Side-chain swaps in a nanobody modelled against FliT

A histidine near the N-terminus, the only one in the site, marked one edge of a largely helical surface on the flagellar protein FliT from Nitrincola. The rest mixed small and nonpolar side chains with polar and charged ones, including several glutamates. All structures and outcomes described here were computed by prediction, and none was measured in an assay.

Target sequence: MKNLMQLTHELGQLTSAAVKCCEDEDWQSLELYQEQRAVVLQALKEQLEQAPLVERDTAEAFREVIEATRLADQRIEAEVRAKRQQLMEEHSELQKTDKARRAYTRFD

Starting nanobody (VHH) sequence: QVQLQESGGGLVQAGGSLRLSCAASERTSNIIFIGWFRQGPGKEREFAAAISWRNGATYYADSVKGRFTISRDNDKNTVYLQMNSLKPDDTAVYYCAALGLGPYRTSAVLVPWQYWGQGTQVTVSS

This is the structural model for those sequences.
């Protein structure tokens, strides 16, 4: 069974991979990394709950990593949405240009 | 962003001691954990010890508890691993590792990043 620090290390590496997938527009790989991150995050939370009498100060650093991971997830989601909107706008502009050209030729 | 440099490895007889050092090249603001992983021959890299930069809390793998002590010197941005009662099974490459928060692109949101040193060899002879 992996310990807290190994799980935290894996979470950092998977976060970097997910960010790269966003940059590369590799949505299938992004989905797989997000699934792996969810498994690691759940395992980390479970180990923190099972630790007997974990002092607040001792566990605080791990909770900070969990919170930073949640914020990273929100950022990744926002970037995916923004990129999809950008592509939709580019596609719409191409169709408008083509429609204008066709309309012109019909009225000649 | 953070560069880590290990030193202090070497050859030591079983029962002996070594002290590893890890110096961070810059300020360690936004570092959450810094510590040591190790990889023995034919084994996966495993956690050994870490210290929380914010409050000094220490964490140890069960295999090293009571024998290894991690400490820090904030003035020098340096983390030390005192390794006592060394056993042949402690033979490994020891890597300094840090987990910190860093910006992603121009975002105001900080995300976790992992940083690694180059590793230092520790060999414990019988």
């Amino acid at each position: 069974m992996k310990n807290l620090m190994q799980l935290t290390h894996e979470l950092g590496q998977l976060t970097s991979a997910a960010v790269k997938c966003c940059e590369d527009e590799d949505w299938q790989s992004l989905e797989l990394y997000q699934e792996q991150r969810a498994v690691v995050l759940q395992a980390l939370k479970e180990q923190l709950e099972q630790a007997p009498l974990v002092e607040r100060d001792t566990a605080e650093a791990f909770r900070e990593v969990i919170e930073a991971t949640r914020l990273a997830d929100q950022r990744i989601e926002a970037e995916v949405r923004a990129k999809r909107q950008q592509l939709m706008e580019e596609h719409s502009e191409l169709q408008k240009t083509d429609k204008a050209r066709r309309a012109y030729t019909r009225f000649d | 962003q953070v560069q880590l440099q290990e030193s202090g490895g070497g050859l030591v007889q079983a029962g002996g001691s070594l002290r590893l050092s890890c110096a961070a090249s810059e300020r360690t603001s936004n570092i959450i954990f810094i510590g040591w992983f190790r990889q023995g021959p034919g084994k996966e890299r495993e956690f050994a010890a870490a210290i929380s930069w914010r409050n000094g809390a220490t964490y140890y793998a069960d295999s090293v508890k009571g024998r290894f002590t991690i400490s820090r010197d904030n003035d020098k941005n340096t983390v030390y691993l005192q390794m006592n009662s060394l056993k042949p099974d402690d033979t490994a490459v020891y890597y300094c590792a840090a987990l910190g928060l860093g910006p992603y692109r121009t975002s105001a949101v900080l995300v976790p990043w992992q940083y690694w040193g180059q590793g230092t060899q520790v060999t414990v002879s019988s």

Residues are numbered sequentially along each chain, not by an antibody scheme. Each step altered the binder and was compared with the working design, the best obtained up to that point.

Step 1. Glutamine 114 in CDR3, which hydrogen-bonded to and packed against the target's His9, was changed to isoleucine. Predicted binding was essentially unchanged, and the swap was not kept. The pose shifted, and Ile114 lay against target Met5, Thr8 and His9. New nonpolar contact may have offset the lost hydrogen bond.

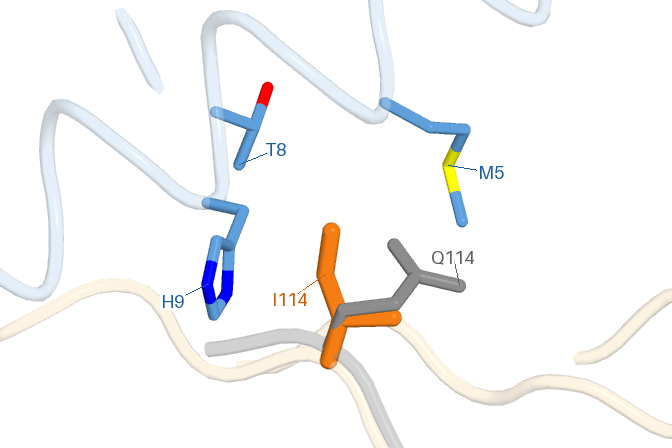
Glutamine 114 to isoleucine near target Met5, Thr8 and His9, with the old binder laid onto the new pose (old side chain gray, new one orange, target residues blue). The close-ups each come from a single predicted structure, whose polar contacts are dashed; the discussion ignores those that don't recur across predictions.

Step 2. Alanine 108 in CDR3, which had no stable contact with the target, became arginine. The swap made no appreciable difference to predicted binding and was set aside. Arg108 formed a backbone hydrogen bond with target Arg75, while small gains and losses occurred elsewhere. Its added charge found no salt-bridge partner.

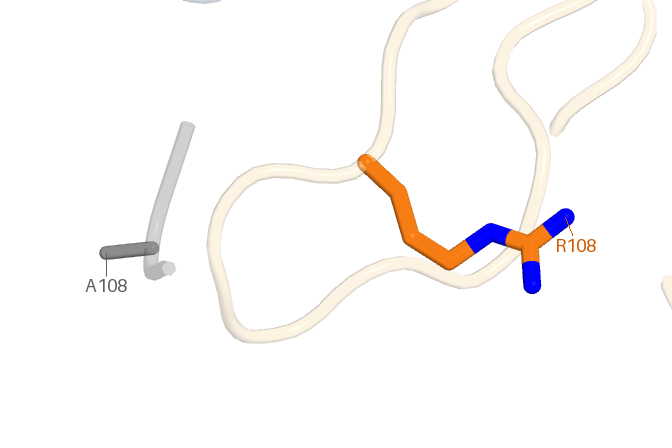
Alanine 108 to arginine, with the old binder laid onto the new pose and no target residue near enough to draw.

Step 3. Leucine 99 in CDR3, packed against target Thr8 and Val65, was changed to tyrosine. This was predicted to impair binding severely, and leucine stayed. The variant could not be placed reliably on the target. A rigid aromatic ring may have been too large for the space between those residues.

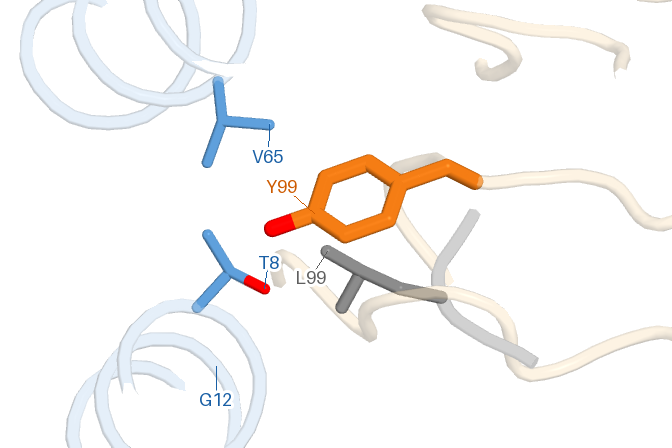
Leucine 99 to tyrosine, with target Thr8, Gly12 and Val65.

Step 4. The same contact with Thr8 and Val65 was altered by changing leucine 99 to aspartate. A large loss of binding was predicted, and the swap was rejected. No dependable complex emerged. Aspartate would put a charge against a mostly nonpolar patch, so both size and hydrophobicity appeared to matter here.

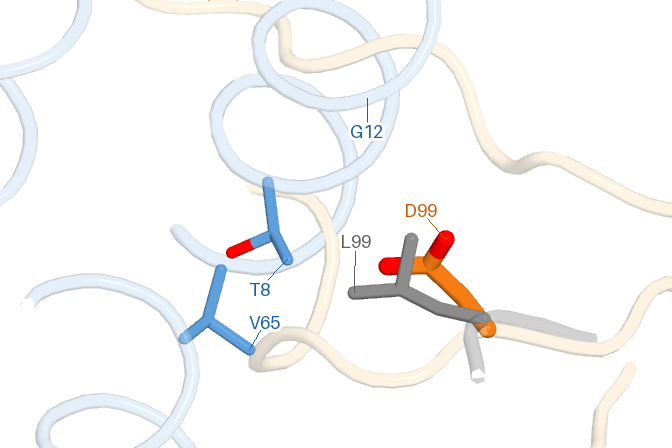
Leucine 99 to aspartate, laid onto the earlier design's pose, with target Thr8, Gly12 and Val65.

Step 5. Arginine 105 in CDR3, which formed a salt bridge with target Glu79, was changed to methionine. Binding was predicted to stay about level, so arginine remained. Met105 rested against target Glu23 instead. The salt bridge seemed dispensable, at least when another long, flexible side chain took the position.

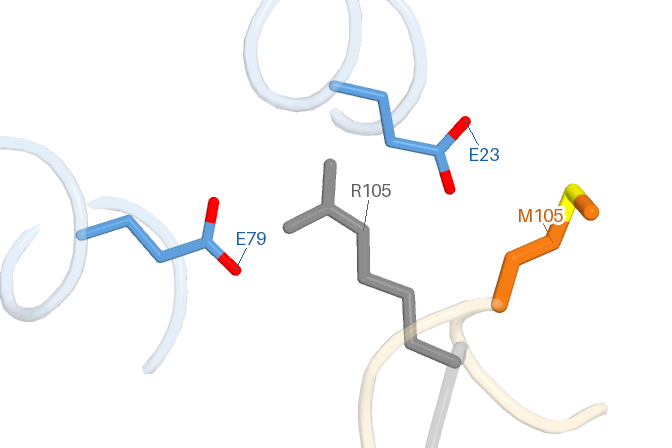
Arginine 105 to methionine, with target Glu23 and Glu79.

Step 6. Arginine 54 in CDR2, which lay along target Glu64 and formed a salt bridge with it, became phenylalanine. The swap was predicted to impair binding greatly and was discarded. With the pose uncertain, no new contacts could be assigned. The likely cause was replacing a complementary charge with a nonpolar ring beside an acidic residue.

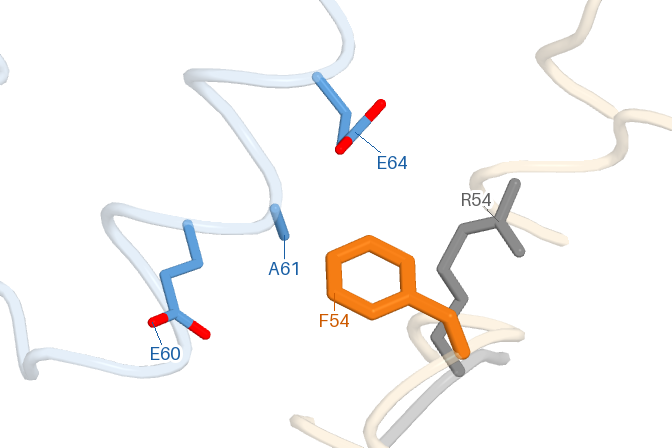
Arginine 54 to phenylalanine, with target Glu60, Ala61 and Glu64.

Step 7. Tyrosine 104 in CDR3 was changed to lysine. The tyrosine had packed against target Val19 and Glu79 and hydrogen-bonded to the latter. Predicted binding fell sharply, and tyrosine was retained. The variant had no well-defined pose. Although lysine could in principle pair with Glu79, it probably could not replace the ring's broad packing surface.

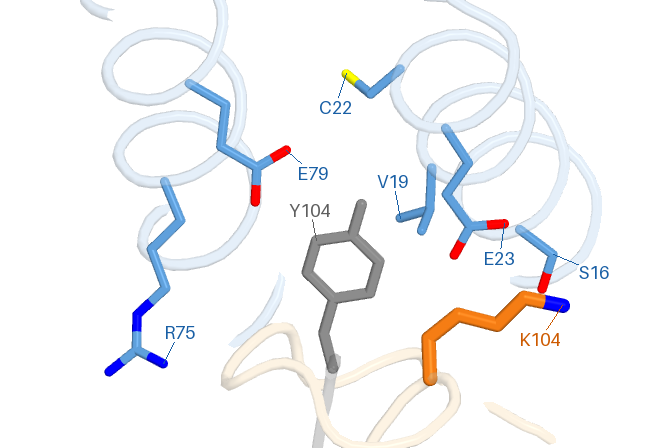
Tyrosine 104 to lysine, with target residues including Val19, Glu23, Arg75 and Glu79.

Step 8. Arginine 105, the salt-bridge partner of target Glu79, was next changed to tryptophan. The prediction was for strongly impaired binding, and the swap was dropped. No convincing pose was found. Since uncharged methionine had been tolerated, the bulk and rigidity of the indole were a likelier cause than the loss of charge.

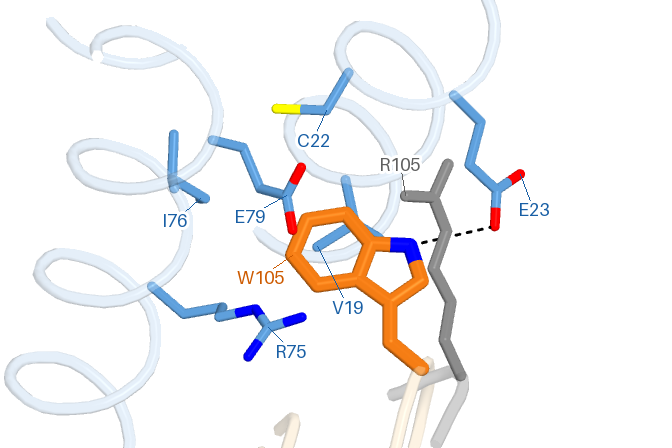
Arginine 105 to tryptophan, with target residues including Val19, Glu23, Ile76 and Glu79.

Step 9. Isoleucine 32 in CDR1, in contact with target Glu64 and Val65, was shortened to valine. The predicted effect on binding was negligible, and isoleucine stayed. Val32 touched target Ala61 instead, suggesting that either branched side chain could find a contact along this helix.

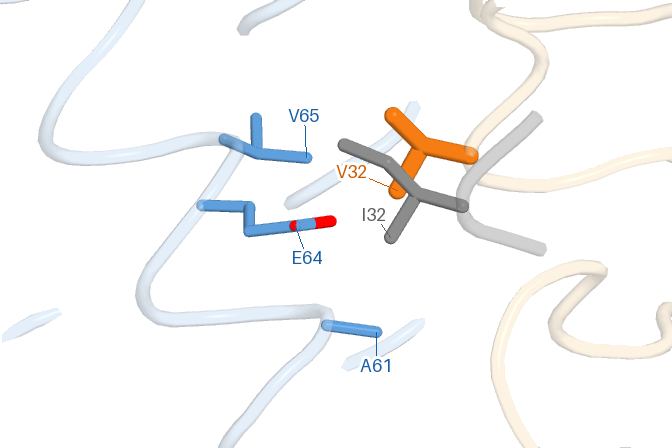
Isoleucine 32 to valine, with target Ala61, Glu64 and Val65.

Step 10. Two swaps were made together: alanine 50 to tryptophan in CDR2 and proline 112 to threonine in CDR3. Ala50 had packed against target Met5, and Pro112 against Thr15 and Ala68. The pair was predicted to impair binding and was not adopted. The pose was unreliable. Crowding at Met5 or disturbance of CDR3 could have been responsible, but this step could not separate them.

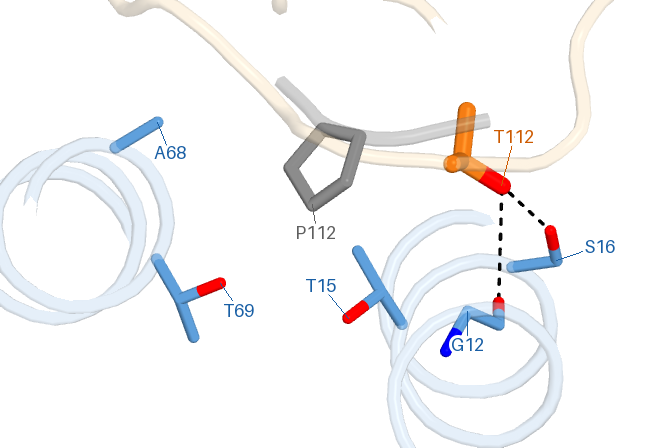
Proline 112 to threonine, one of the paired swaps, with target residues including Thr15, Ala68 and Thr69.

Step 11. Tryptophan 113 in CDR3, which only grazed target Ser16, was changed to tyrosine. This was predicted to improve binding, and the variant became the working design. Tyr113 packed properly against Ser16. The smaller ring probably sat more easily against the helix while preserving an aromatic surface.

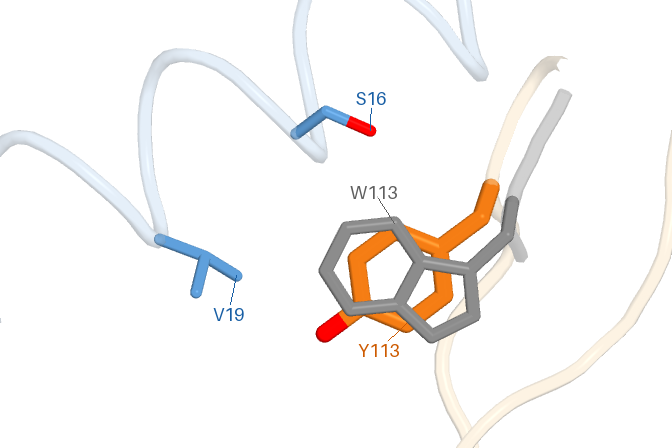
Tryptophan 113 to tyrosine, with target Ser16 and Val19.

Step 12. Proline 112 to threonine was now tested alone. In the working design, the proline contacted target Thr15, Val65 and Ala68. Binding was predicted to suffer badly, so proline was kept. No trustworthy pose was obtained. A polar, beta-branched residue may have suited this largely nonpolar spot poorly, or altered the loop's shape. The same swap could have accounted for the loss in step 10, leaving the effect of Trp50 unknown.

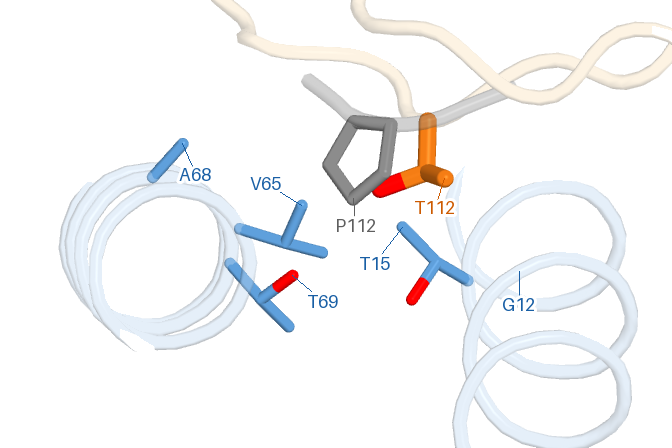
Proline 112 to threonine, with target residues including Thr15, Val65 and Ala68.

Step 13. Leucine 101 in CDR3, which made only glancing contact with target Glu64 and Ala68, became glutamine. A major impairment of binding was predicted, and the working design stood. The variant could not be positioned with confidence. Such light contacts did not explain so large an effect, though the leucine may have supported the loop itself.

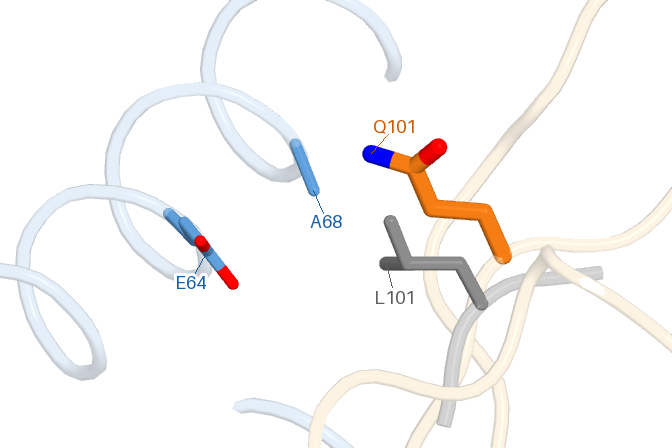
Leucine 101 to glutamine, with target Glu64 and Ala68.

Step 14. Leucine 99 to asparagine was combined with proline 112 to leucine. Leu99 had touched target Thr8 and Val65, and Pro112 had touched Thr15, Val65 and Ala68. Together the swaps were predicted to impair binding heavily, and neither was kept. The complex was again poorly defined. A polar residue at 99 being harmful would agree with step 4, but the pair alone could not establish that.

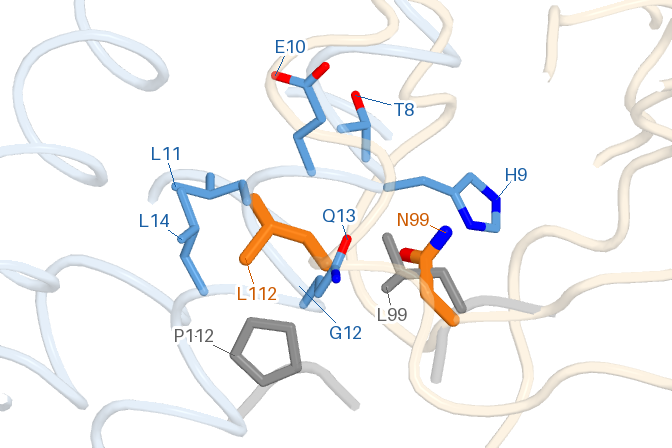
Leucine 99 to asparagine and proline 112 to leucine, laid onto the earlier design's pose, with target residues Thr8 through Leu14.

Step 15. Serine 52 to leucine in CDR2 was combined with glutamine 114 to isoleucine. Ser52 had scarcely reached target Ala61, while Gln114 had hydrogen-bonded to His9 and packed against His9, Gly12 and Gln13. Improved binding was predicted, and both swaps entered the working design. Leu52 packed against target Asp57 and Thr58, and Ile114 kept the glutamine's packing without its hydrogen bonds. Elsewhere, binder Glu46 gained a salt bridge with target Lys2, while binder Ile32 lost contact with Glu64 and Val65. The longer reach of Leu52 was a plausible source of the gain, since Ile114 had been neutral in step 1, but that was a different background and Leu52 was never tested alone.

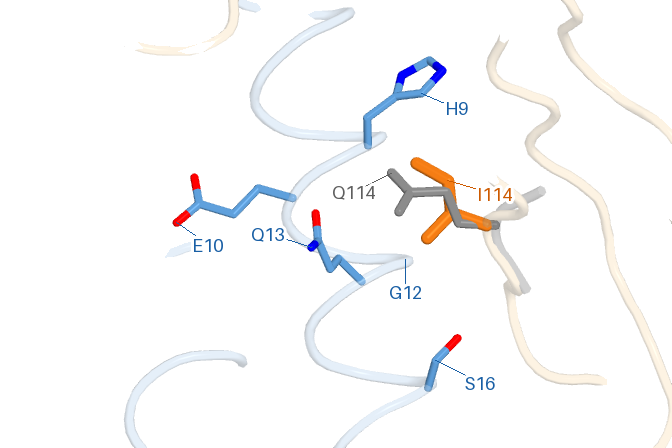
Glutamine 114 to isoleucine, one of the paired swaps, with target residues including His9, Gly12 and Gln13.

Step 16. Proline 112, still against target Thr15, Val65 and Ala68, was changed to leucine on its own. Binding was predicted to be neither improved nor impaired, and proline remained. Leu112 packed against target Leu11, Gly12 and Val65. The proline ring thus appeared replaceable by a nonpolar side chain. This pointed to Asn99 as the likelier problem in step 14, although the working design had since changed.

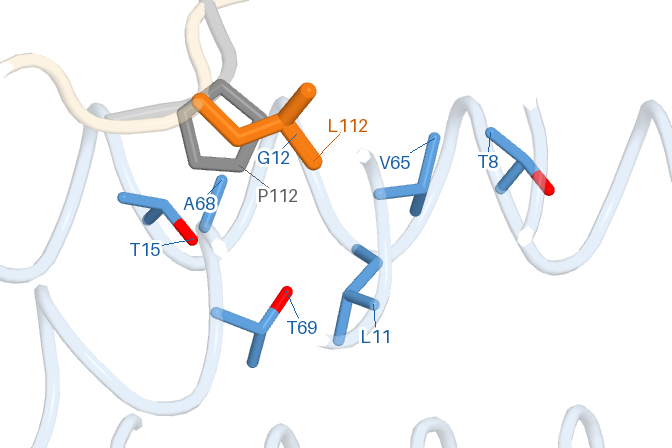
Proline 112 to leucine, with target residues including Leu11, Gly12, Thr15 and Val65.

Step 17. Isoleucine 114, packed against target His9, Gly12 and Gln13, was changed to threonine. The swap was predicted to improve binding and was carried forward. Thr114 preserved that packing, hydrogen-bonded to the backbone of His9 and Gln13, and formed a main-chain hydrogen bond with Gly12. Nearby, binder Tyr113 gained contact with target Thr15 and Ser16. A short side chain bearing a hydroxyl probably let the loop approach the helix where glycine left its backbone accessible.

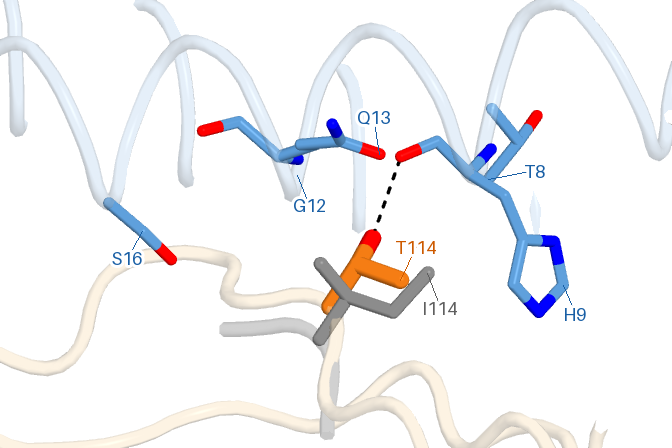
Isoleucine 114 to threonine, with target residues including His9, Gly12 and Gln13.

Step 18. Alanine 50 in CDR2, packed against target Met5, was reduced to glycine. Predicted binding was much impaired, and alanine was retained. The binder adopted a different pose, in which Gly50 had no lasting contact with the target. Removing the methyl group may have left a gap at Met5 or made the binder's strand more flexible.

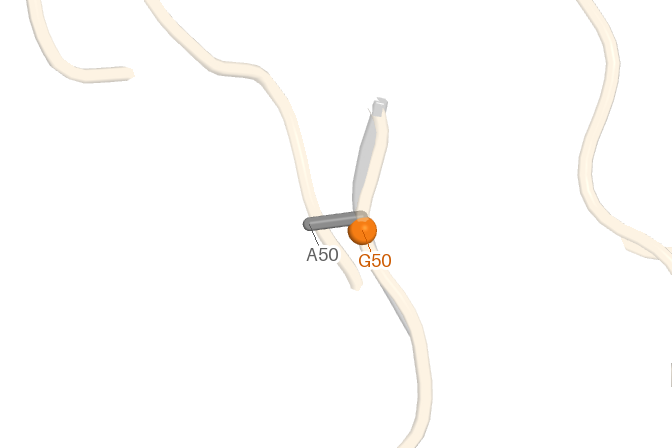
Alanine 50 to glycine, with the old binder laid onto the new pose and no target residue near enough to draw.

The best design overall came from step 17. It differed from the start by serine 52 to leucine, tryptophan 113 to tyrosine and glutamine 114 to threonine. It was predicted to bind far better than the starting nanobody, with a confidently modelled interface.

Final sequence: QVQLQESGGGLVQAGGSLRLSCAASERTSNIIFIGWFRQGPGKEREFAAAILWRNGATYYADSVKGRFTISRDNDKNTVYLQMNSLKPDDTAVYYCAALGLGPYRTSAVLVPYTYWGQGTQVTVSS

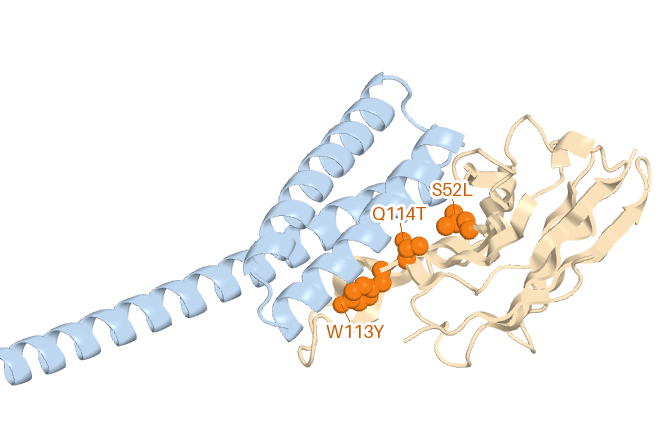
The final complex, with the target pale blue, the binder pale orange and the side chains that differ from the start as orange spheres.

The predictions favored close nonpolar packing on the FliT helices, supported by a few polar contacts. On the binder, this meant leucine at 99 against target Thr8 and His9, leucine at 101 near Glu64, proline or leucine at 112, and alanine at 50 against Met5. Binder Phe33, Phe47 and Tyr59 also surrounded Met5, but were never varied. Along the target helix from His9 to Val19, the preferred residues were threonine at 114, bonding to the backbone, and tyrosine at 113. Leucine at 52 reached target Asp57 and Thr58, though it was favored only as part of a pair.

Among the target's glutamates, Glu64 was best matched by binder Arg54, and Glu79 by binder Tyr104, whose ring also covered Val19. Position 105 accepted a flexible arginine or methionine, and the swaps tried at 32 and 108 mattered little. The predictions argued against polar residues at 99, 101 and 112, aromatic rings at 54, 99 and 105, lysine at 104, and glycine at 50.